Engineer: The target is a DUF2635 domain-containing protein from Stenotrophomonas.

Target sequence: MNTAFLVPRKGLTVLQPRSAKNPTPVPLPAEGATVPLTSYWRRRLAVGDVVHSPPPKAAKTTITDKTGE

Starting antibody Fv, numbered sequentially along each chain: VH: QVQLLESGGKLVKPGGSLRLSCAASGFTFSSHAMIWIRQAPGKGLEWISYITHDGTVKIYADSLMGRFTISRDNAKNSLYLQMNSLRTEDTAVYYCARDSLIQESDGDVFRIIDHWGQGTLVTVSS VL: DIVMTQSPLSLPVTPGEPASISCRSSQSVVESNGYNLLEWYLQKPGQSPQLLIYLASNRFSGVPDRFSGSGSGTDFTLKISRVEAEDAGVYYCMQDYGTSDTFGGGTKVEIK

Folding the sequences together gives this model.
């Protein structure tokens, strides 16, 4: 249930983790994919290796509070 | 000095709503994911929600069944938990917690929960 | 969700003696790179929890070296080599491998 569509940061190759179902690591597609929000992916989000697409808060903070930009 | 201060906990009736706040100071709030964790009286810890540093990704424990919404306002250094359709089993102390990264020698980073607030008590009783 | 089972539920200890706490997960919490995504937290009486151990065996900053973590996969242990009075409280293991973090039920360490 906890999933998100994530896109690699431009110019970065981000591997998907190995699992019993996917024993050979493959890159996250450059156009993105829906992934489970495991610790692995939360860590990739936290360092900026991947982003949520589209990034609603960063791209759409327009309404009431623009001072944090 | 990192500080997290929860507020808004009070007595509410079943079916009611309540919004909790967490005021953060002493660190760059917008650089950290944040977590809500609760503890029912005499019981253990239960992770309930997570929000990324920029607020774009939110995760909830399945047990909440869509009744809670996490949010943040990075300009105000504040984290929120909107709780709706409250039930007696939601009675707990609610902790605000900071998610941080520690880097290992291979360059990868790992999550820790390195600071917790003092908690705010929510009581759901008729 | 990954279920974390701790034992014992309660552990009375004489000061200066060792303590050992077990944590078992319902599935492996090891990433393919070999890291065990298992943490230990202490909640002292009347206080918020605090981090002790991360990645199964790494002591967090400021944690005394009498605390040590070990284990891999599904079976993990926290040891206190010589228990002190300030070690009283409830110890929780936590996994952060899956899509939600889950805590063990806790082990209450009491100093006699």
């Amino acid at each position: 249930m906890n999933t998100a569509f994530l896109v690699p940061r431009k110019g970065l190759t981000v591997l998907q983790p190995r699992s019993a179902k996917n024993p050979t690591p493959v890159p996250l597609p450059a156009e993105g994919a829906t992934v489970p929000l495991t610790s692995y992916w939360r860590r990739r989000l936290a360092v900026g290796d991947v982003v949520h697409s589209p990034p609603p808060k960063a791209a759409k903070t327009t309404i009431t509070d623009k001072t944090g930009e | 000095q990192v500080q997290l201060l929860e507020s808004g906990g009070k007595l509410v009736k079943p079916g009611g709503s309540l919004r909790l706040s967490c005021a953060a100071s002493g660190f760059t709030f917008s650089s950290h994911a944040m977590i809500w964790i609760r503890q029912a009286p005499g019981k253990g810890l239960e992770w309930i929600s997570y929000i990324t540093h920029d607020g774009t990704v939110k995760i909830y424990a399945d047990s909440l069944m869509g009744r809670f919404t996490i949010s943040r306002d990075n300009a105000k250094n504040s984290l929120y938990l909107q709780m709706n359709s409250l039930r007696t089993e939601d009675t707990a102390v609610y902790y605000c917690a900071r998610d941080s990264l520690i880097q290992e020698s291979d360059g990868d980073v790992f999550r820790i929960i390195d600071h917790w607030g003092q908690g705010t008590l929510v009581t759901v009783s008729s | 969700d990954i279920v974390m089972t701790q034992s014992p539920l309660s552990l009375p200890v004489t000061p200066g003696e060792p303590a050992s706490i077990s944590c078992r997960s319902s599935q492996s919490v090891v990433e393919s790179n070999g890291y065990n995504l298992l943490e230990w937290y202490l909640q002292k009486p009347g206080q918020s929890p605090q981090l002790l151990i991360y990645l199964a065996s790494n002591r967090f900053s400021g944690v005394p070296d009498r605390f040590s973590g070990s284990g891999s996969g599904t079976d993990f242990t926290l040891k206190i080599s010589r228990v002190e009075a300030e070690d009283a409280g409830v110890y929780y293991c936590m996994q952060d491998y899956g899509t939600s973090d889950t805590f063990g039920g806790g082990t209450k360490v009491e100093i006699k």

Analyst: Every structure and effect on binding discussed here comes from computation, with no experiment behind it.

Engineer: What does heavy I to P at position 112 do?

Analyst: It ranks far worse than the starting design, which stays the baseline. I112, in CDR-H3, has no lasting target contact, yet the proline variant cannot be placed reliably. Proline may distort the loop in this setting; the contacts offer no explanation.

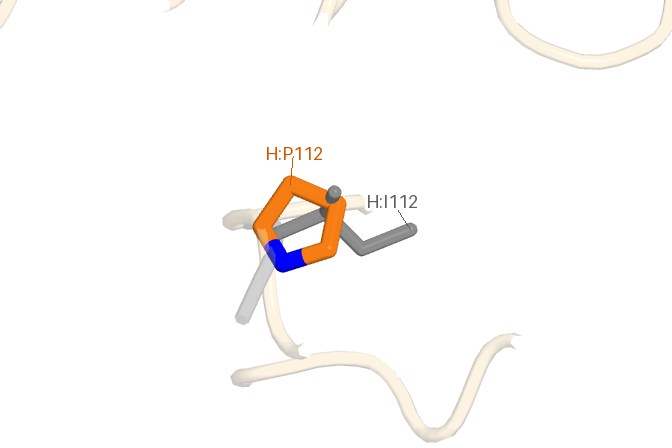
Heavy I to P at position 112, overlaid on the earlier pose, with the old side chain gray and the new orange; target residues, blue in close-ups, are too distant to appear. The close-ups each come from a single predicted structure, whose polar contacts are dashed; the text goes by what most predictions agree on, which may be fewer bonds.

Engineer: And light D to R at position 96?

Analyst: The candidate scores far below the baseline. D96, in CDR-L3, makes a backbone hydrogen bond with target S39, whereas arginine leaves the docking uncertain. A long positive side chain near target R42 probably causes repulsion.

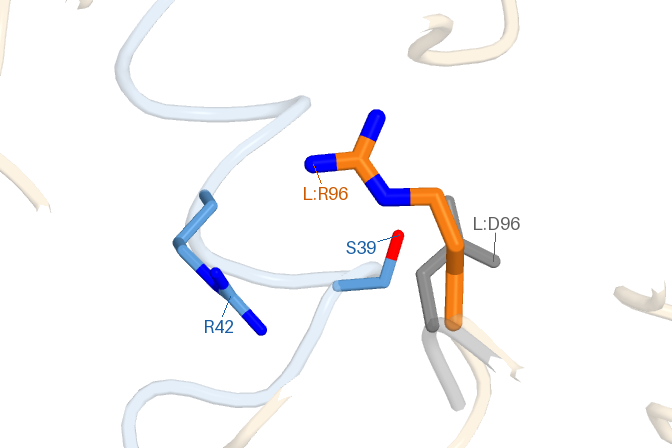
Light D to R at position 96, overlaid on the earlier pose, with target S39 and R42.

Engineer: How about heavy D to Y at position 108?

Analyst: The modelled interface deteriorates sharply. D108, in CDR-H3, forms salt bridges with target R43 and R44, and no dependable arrangement emerges with tyrosine. A bulky neutral ring seems a poor substitute for a charge that serves both arginines.

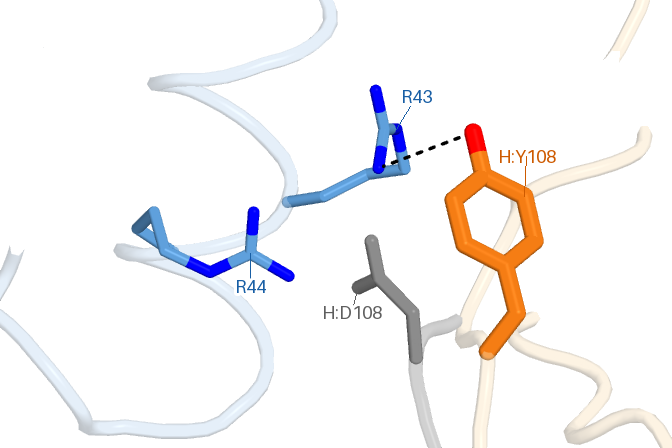
Heavy D to Y at position 108, with target R43 and R44.

Engineer: What happens with heavy R to S at position 111?

Analyst: It outperforms in silico and becomes the baseline. R111, in CDR-H3, lies against target R42 and R43, with its positive charge close to that of R42. Serine only grazes R43, so relief from repulsion is the likely benefit. The binder repositions: light D96 gains a salt bridge to R42, light T99 a backbone hydrogen bond with it, and light E31 contact with target Y40.

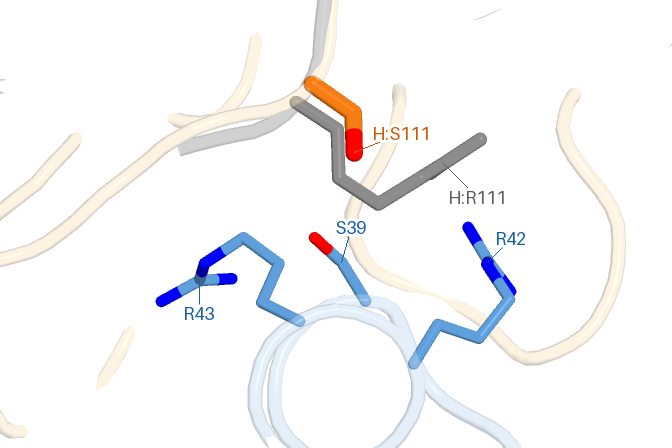
Heavy R to S at position 111, with target S39, R42 and R43.

Engineer: What about heavy A to Q at position 33 with light E to M at position 31?

Analyst: The pair is predicted to destabilize the complex severely, and no binding mode is trustworthy. Heavy A33, in CDR-H1, has no regular target contact. Light E31, in CDR-L1, touches target Y40 and forms a salt bridge with R43, which methionine cannot do. That loss is a plausible cause, though the glutamine may contribute.

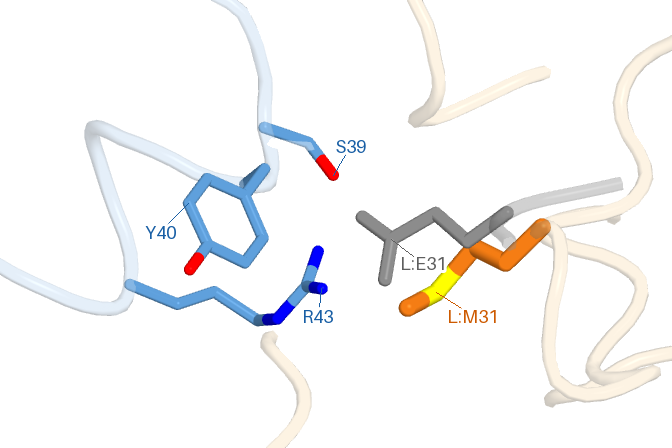
Light E to M at position 31, with target S39, Y40 and R43.

Engineer: How does heavy I to L at position 59 fare?

Analyst: It ranks far worse. I59, in CDR-H2, nestles against target N2, L37 and R42, while the leucine variant finds no convincing fit. Both are hydrophobic and equal in size, so the position of the branch appears to matter.

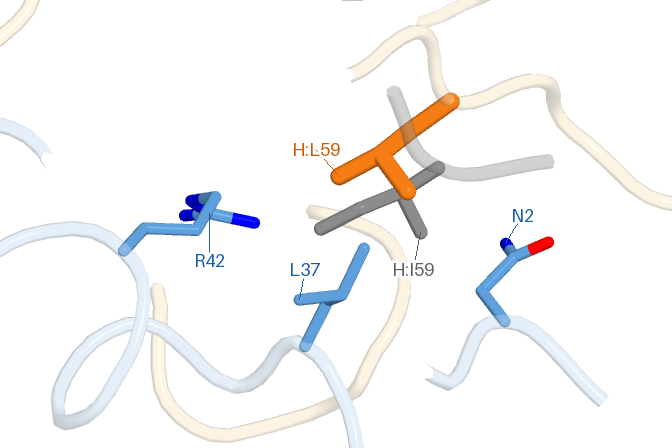
Heavy I to L at position 59, with target N2, L37 and R42.

Engineer: And heavy S to K at position 30 with light G to S at position 98?

Analyst: Together they underperform heavily in silico, and the binder's placement becomes uncertain. Heavy S30, in CDR-H1, makes no consistent contact; light G98, in CDR-L3, hydrogen-bonds through its backbone to target R42. The loop may need glycine's flexibility, but the added positive charge could also be responsible.

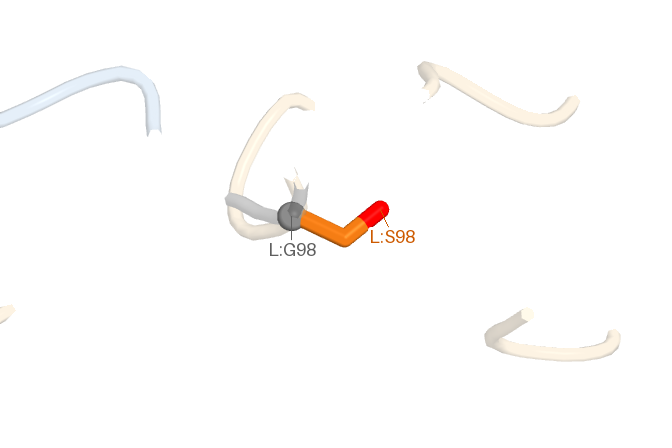
Light G to S at position 98, overlaid on the earlier pose, with no target residue near enough to draw.

Engineer: What does heavy L to E at position 101 do?

Analyst: It scores below the baseline. Both side chains rest against target A46 from CDR-H3. Alanine's methyl group offers a carboxylate no partner, so leucine is presumably the better match.

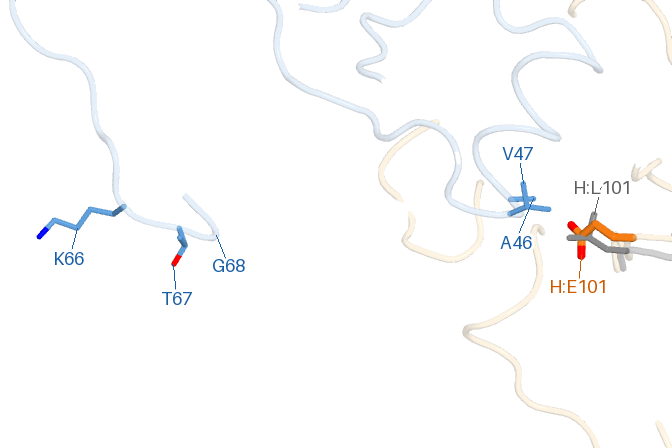
Heavy L to E at position 101, with target A46, V47 and K66 to G68.

Engineer: How about heavy H to R at position 53 with heavy T to D at position 56?

Analyst: The ranking hardly moves, so neither is kept. In CDR-H2, H53 only brushes target L45, whereas arginine hydrogen-bonds to the backbone of A46. Aspartate preserves threonine's contact with target H52, but heavy V57 loses L45. Gain and loss may cancel.

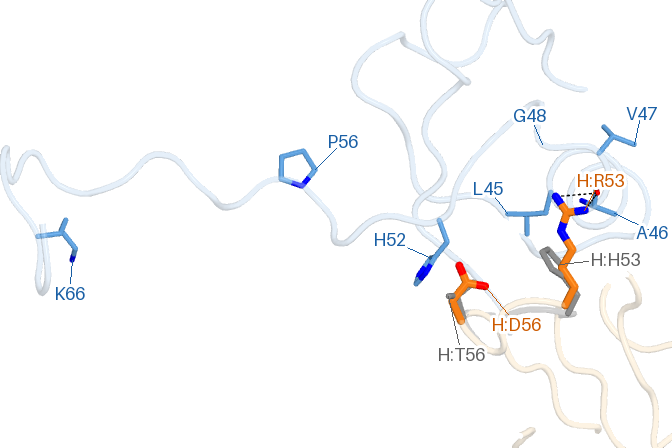
Heavy H to R at position 53 and T to D at position 56, with target residues including L45, A46 and H52.

Engineer: And heavy S to A at position 31?

Analyst: It scores level with the baseline and is set aside. This CDR-H1 serine has no persistent contact. With alanine the binder settles differently, and the residue touches target T61 and makes backbone hydrogen bonds with T61 and T62. These contacts near the target's C-terminus bring no evident benefit.

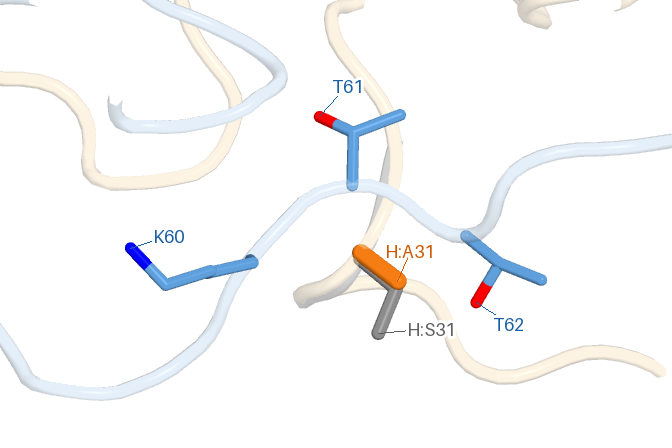
Heavy S to A at position 31, with the old binder overlaid on the new pose, beside target K60, T61 and T62.

Engineer: What about heavy F to Y at position 110 with light D to N at position 96?

Analyst: The modelled interface improves, and both mutations enter the baseline. Heavy F110, in CDR-H3, leans on target R43, which tyrosine only skims. Light N96 gives up aspartate's salt bridge to R42 and backbone hydrogen bond with S39, retaining a faint touch on S39. The binder moves, and light T99 loses target T38. These losses don't explain the gain, and neither mutation can be credited alone.

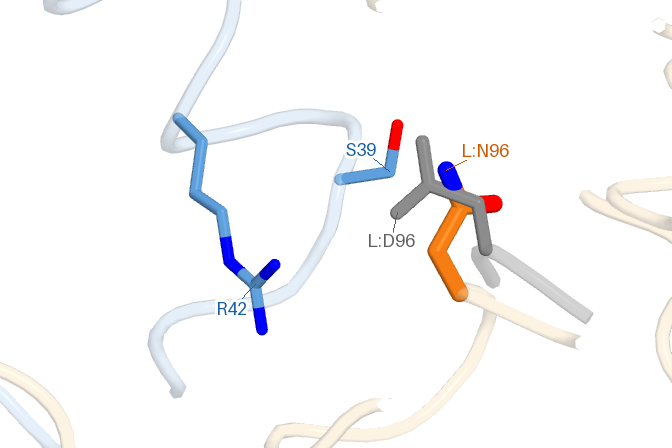
Light D to N at position 96, with target S39 and R42.

Engineer: What happens with heavy H to K at position 53 and heavy I to P at position 112?

Analyst: The combination is predicted to stabilize the complex and becomes the baseline. Lysine replaces histidine's glancing contact with target L45 by a hydrogen bond to the A46 backbone, and heavy V57 gains target A4. Residue 112 still makes no lasting contact. The new bond may help, but its effect isn't isolated. Proline, so damaging in the starting design, is at least tolerated among these changes.

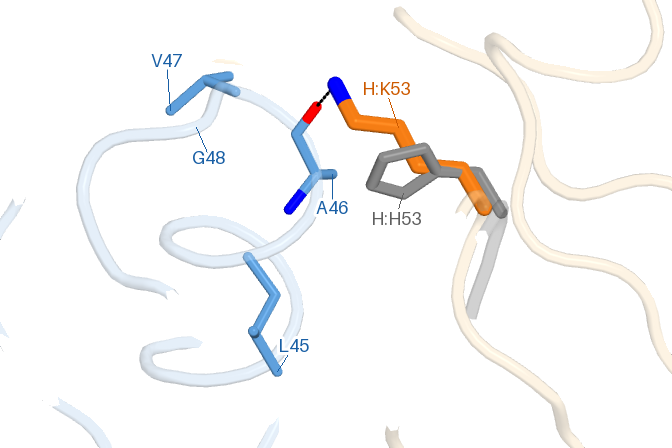
Heavy H to K at position 53, with target L45 to G48.

Engineer: How does light S to T at position 100 fare?

Analyst: It ranks about the same and isn't adopted. This CDR-L3 serine lightly touches target N2 and R42, and threonine only N2. Light T99 loses its backbone hydrogen bond with R42, apparently at little cost.

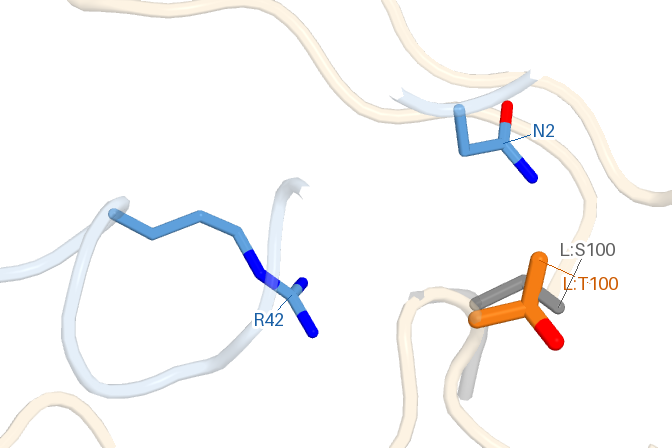
Light S to T at position 100, with target N2 and R42.

Engineer: And heavy S to L at position 111 with light D to N at position 101?

Analyst: The outcome is essentially unchanged, so the baseline stands. Leucine reaches target R42, R43 and A46, where serine has no regular contact. In CDR-L3, light N101 trades the salt bridge with R42 for a hydrogen bond. Light N96 and Y97 gain bonds to R42 and S39 respectively, while light T99 regains T38 but loses its bond to R42. Added contacts may offset the weaker charge pairing.

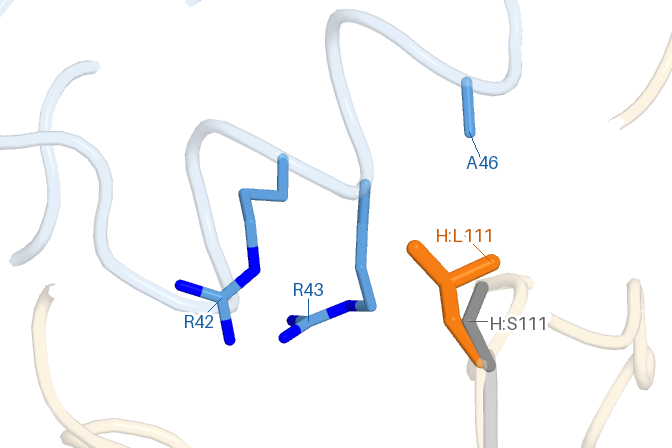
Heavy S to L at position 111, with target R42, R43 and A46.

Engineer: What about light L to E at position 37 with light D to W at position 101?

Analyst: They score on a par with the baseline, and neither is retained. In CDR-L1, glutamate turns a marginal contact with target S39 into a hydrogen bond. Tryptophan lies against R42 in place of the salt bridge. Light E31, N96 and Y97 gain interactions, while heavy I59, heavy V109 and light T99 lose some with R42 or R43, suggesting an even exchange.

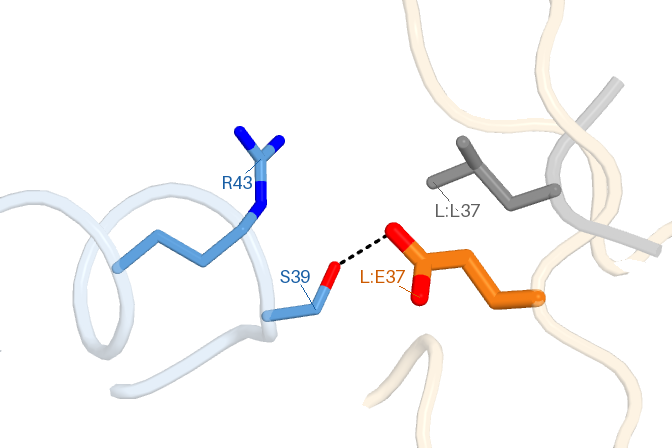
Light L to E at position 37, with target S39 and R43.

Engineer: How about heavy E to L at position 104?

Analyst: It makes no appreciable difference in silico and is left out. Neither side chain engages the target consistently from CDR-H3. Elsewhere, heavy V109 and light Y35 pick up contact with target R43 as heavy Y110 loses it; light E31 gains packing against Y40, and light G98 loses its bond to R42.

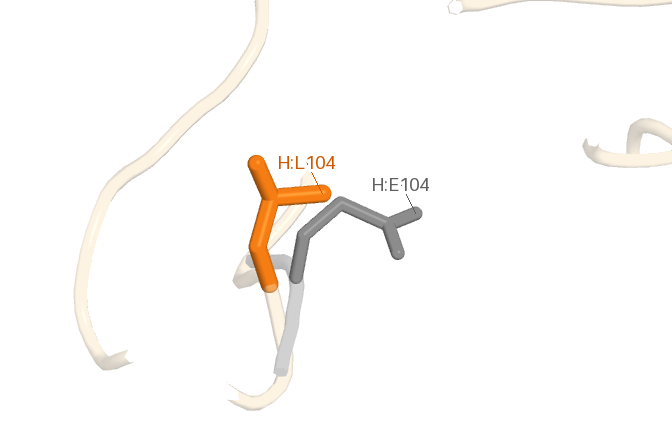
Heavy E to L at position 104, with no target residue close enough to show.

Engineer: And heavy T to V at position 52?

Analyst: The ranking holds steady, as does the baseline. These similarly shaped side chains both sit against target L45 from CDR-H2, so threonine's hydroxyl seems dispensable.

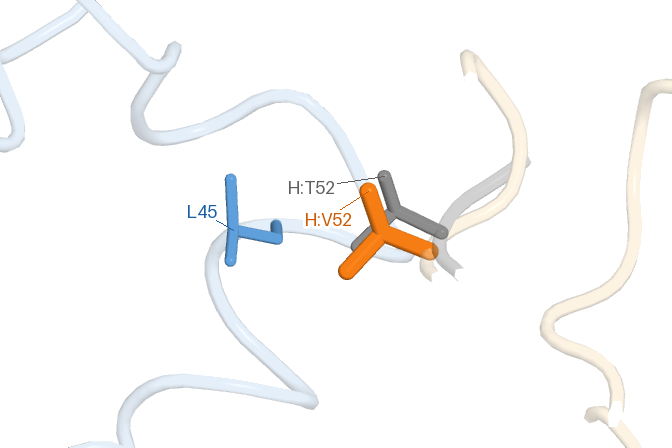
Heavy T to V at position 52, with target L45.

Engineer: Which design comes out best overall?

Analyst: The one carrying heavy K53, Y110, S111 and P112 with light N96. It ranks far better than the start, and its interface is predicted with confidence.

Its sequence: VH: QVQLLESGGKLVKPGGSLRLSCAASGFTFSSHAMIWIRQAPGKGLEWISYITKDGTVKIYADSLMGRFTISRDNAKNSLYLQMNSLRTEDTAVYYCARDSLIQESDGDVYSPIDHWGQGTLVTVSS VL: DIVMTQSPLSLPVTPGEPASISCRSSQSVVESNGYNLLEWYLQKPGQSPQLLIYLASNRFSGVPDRFSGSGSGTDFTLKISRVEAEDAGVYYCMQNYGTSDTFGGGTKVEIK

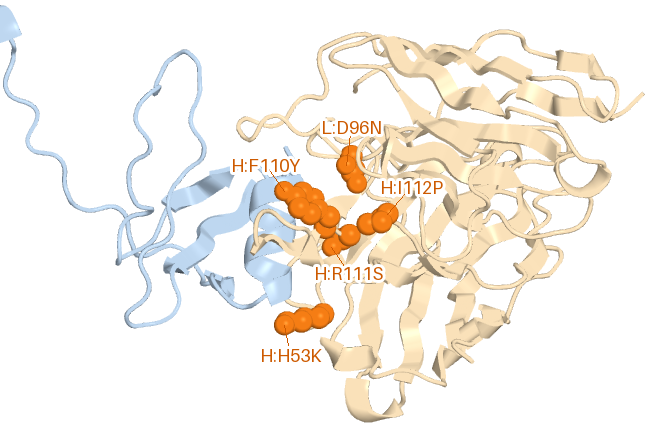
The whole final complex, with the target pale blue, the binder pale orange and side chains that differ from the start as orange spheres.

Engineer: What does this target want from a binder?

Analyst: The predictions favor acidic partners for its arginine-rich helix: heavy D108 for R43 and R44, and light E31 for R43. Light D101 pairs with R42, though neutral replacements are tolerated alongside other mutations. Heavy V109 and light G98 and T99 add backbone hydrogen bonds, and heavy Y50 and Y110 lay aromatic rings against the arginines.

Target L37 and L45 are best met by branched side chains in CDR-H2: isoleucine at 59, valine at 57, and threonine or valine at 52. Heavy K53 supplies a hydrogen-bond donor for the A46 backbone.

The models argue against arginine at heavy 111 or light 96, near target R42, and against glutamate at heavy 101, beside A46. They also discourage replacing heavy D108 or I59 and, less certainly, light E31 or G98. Proline at heavy 112 appears to depend on the accompanying mutations.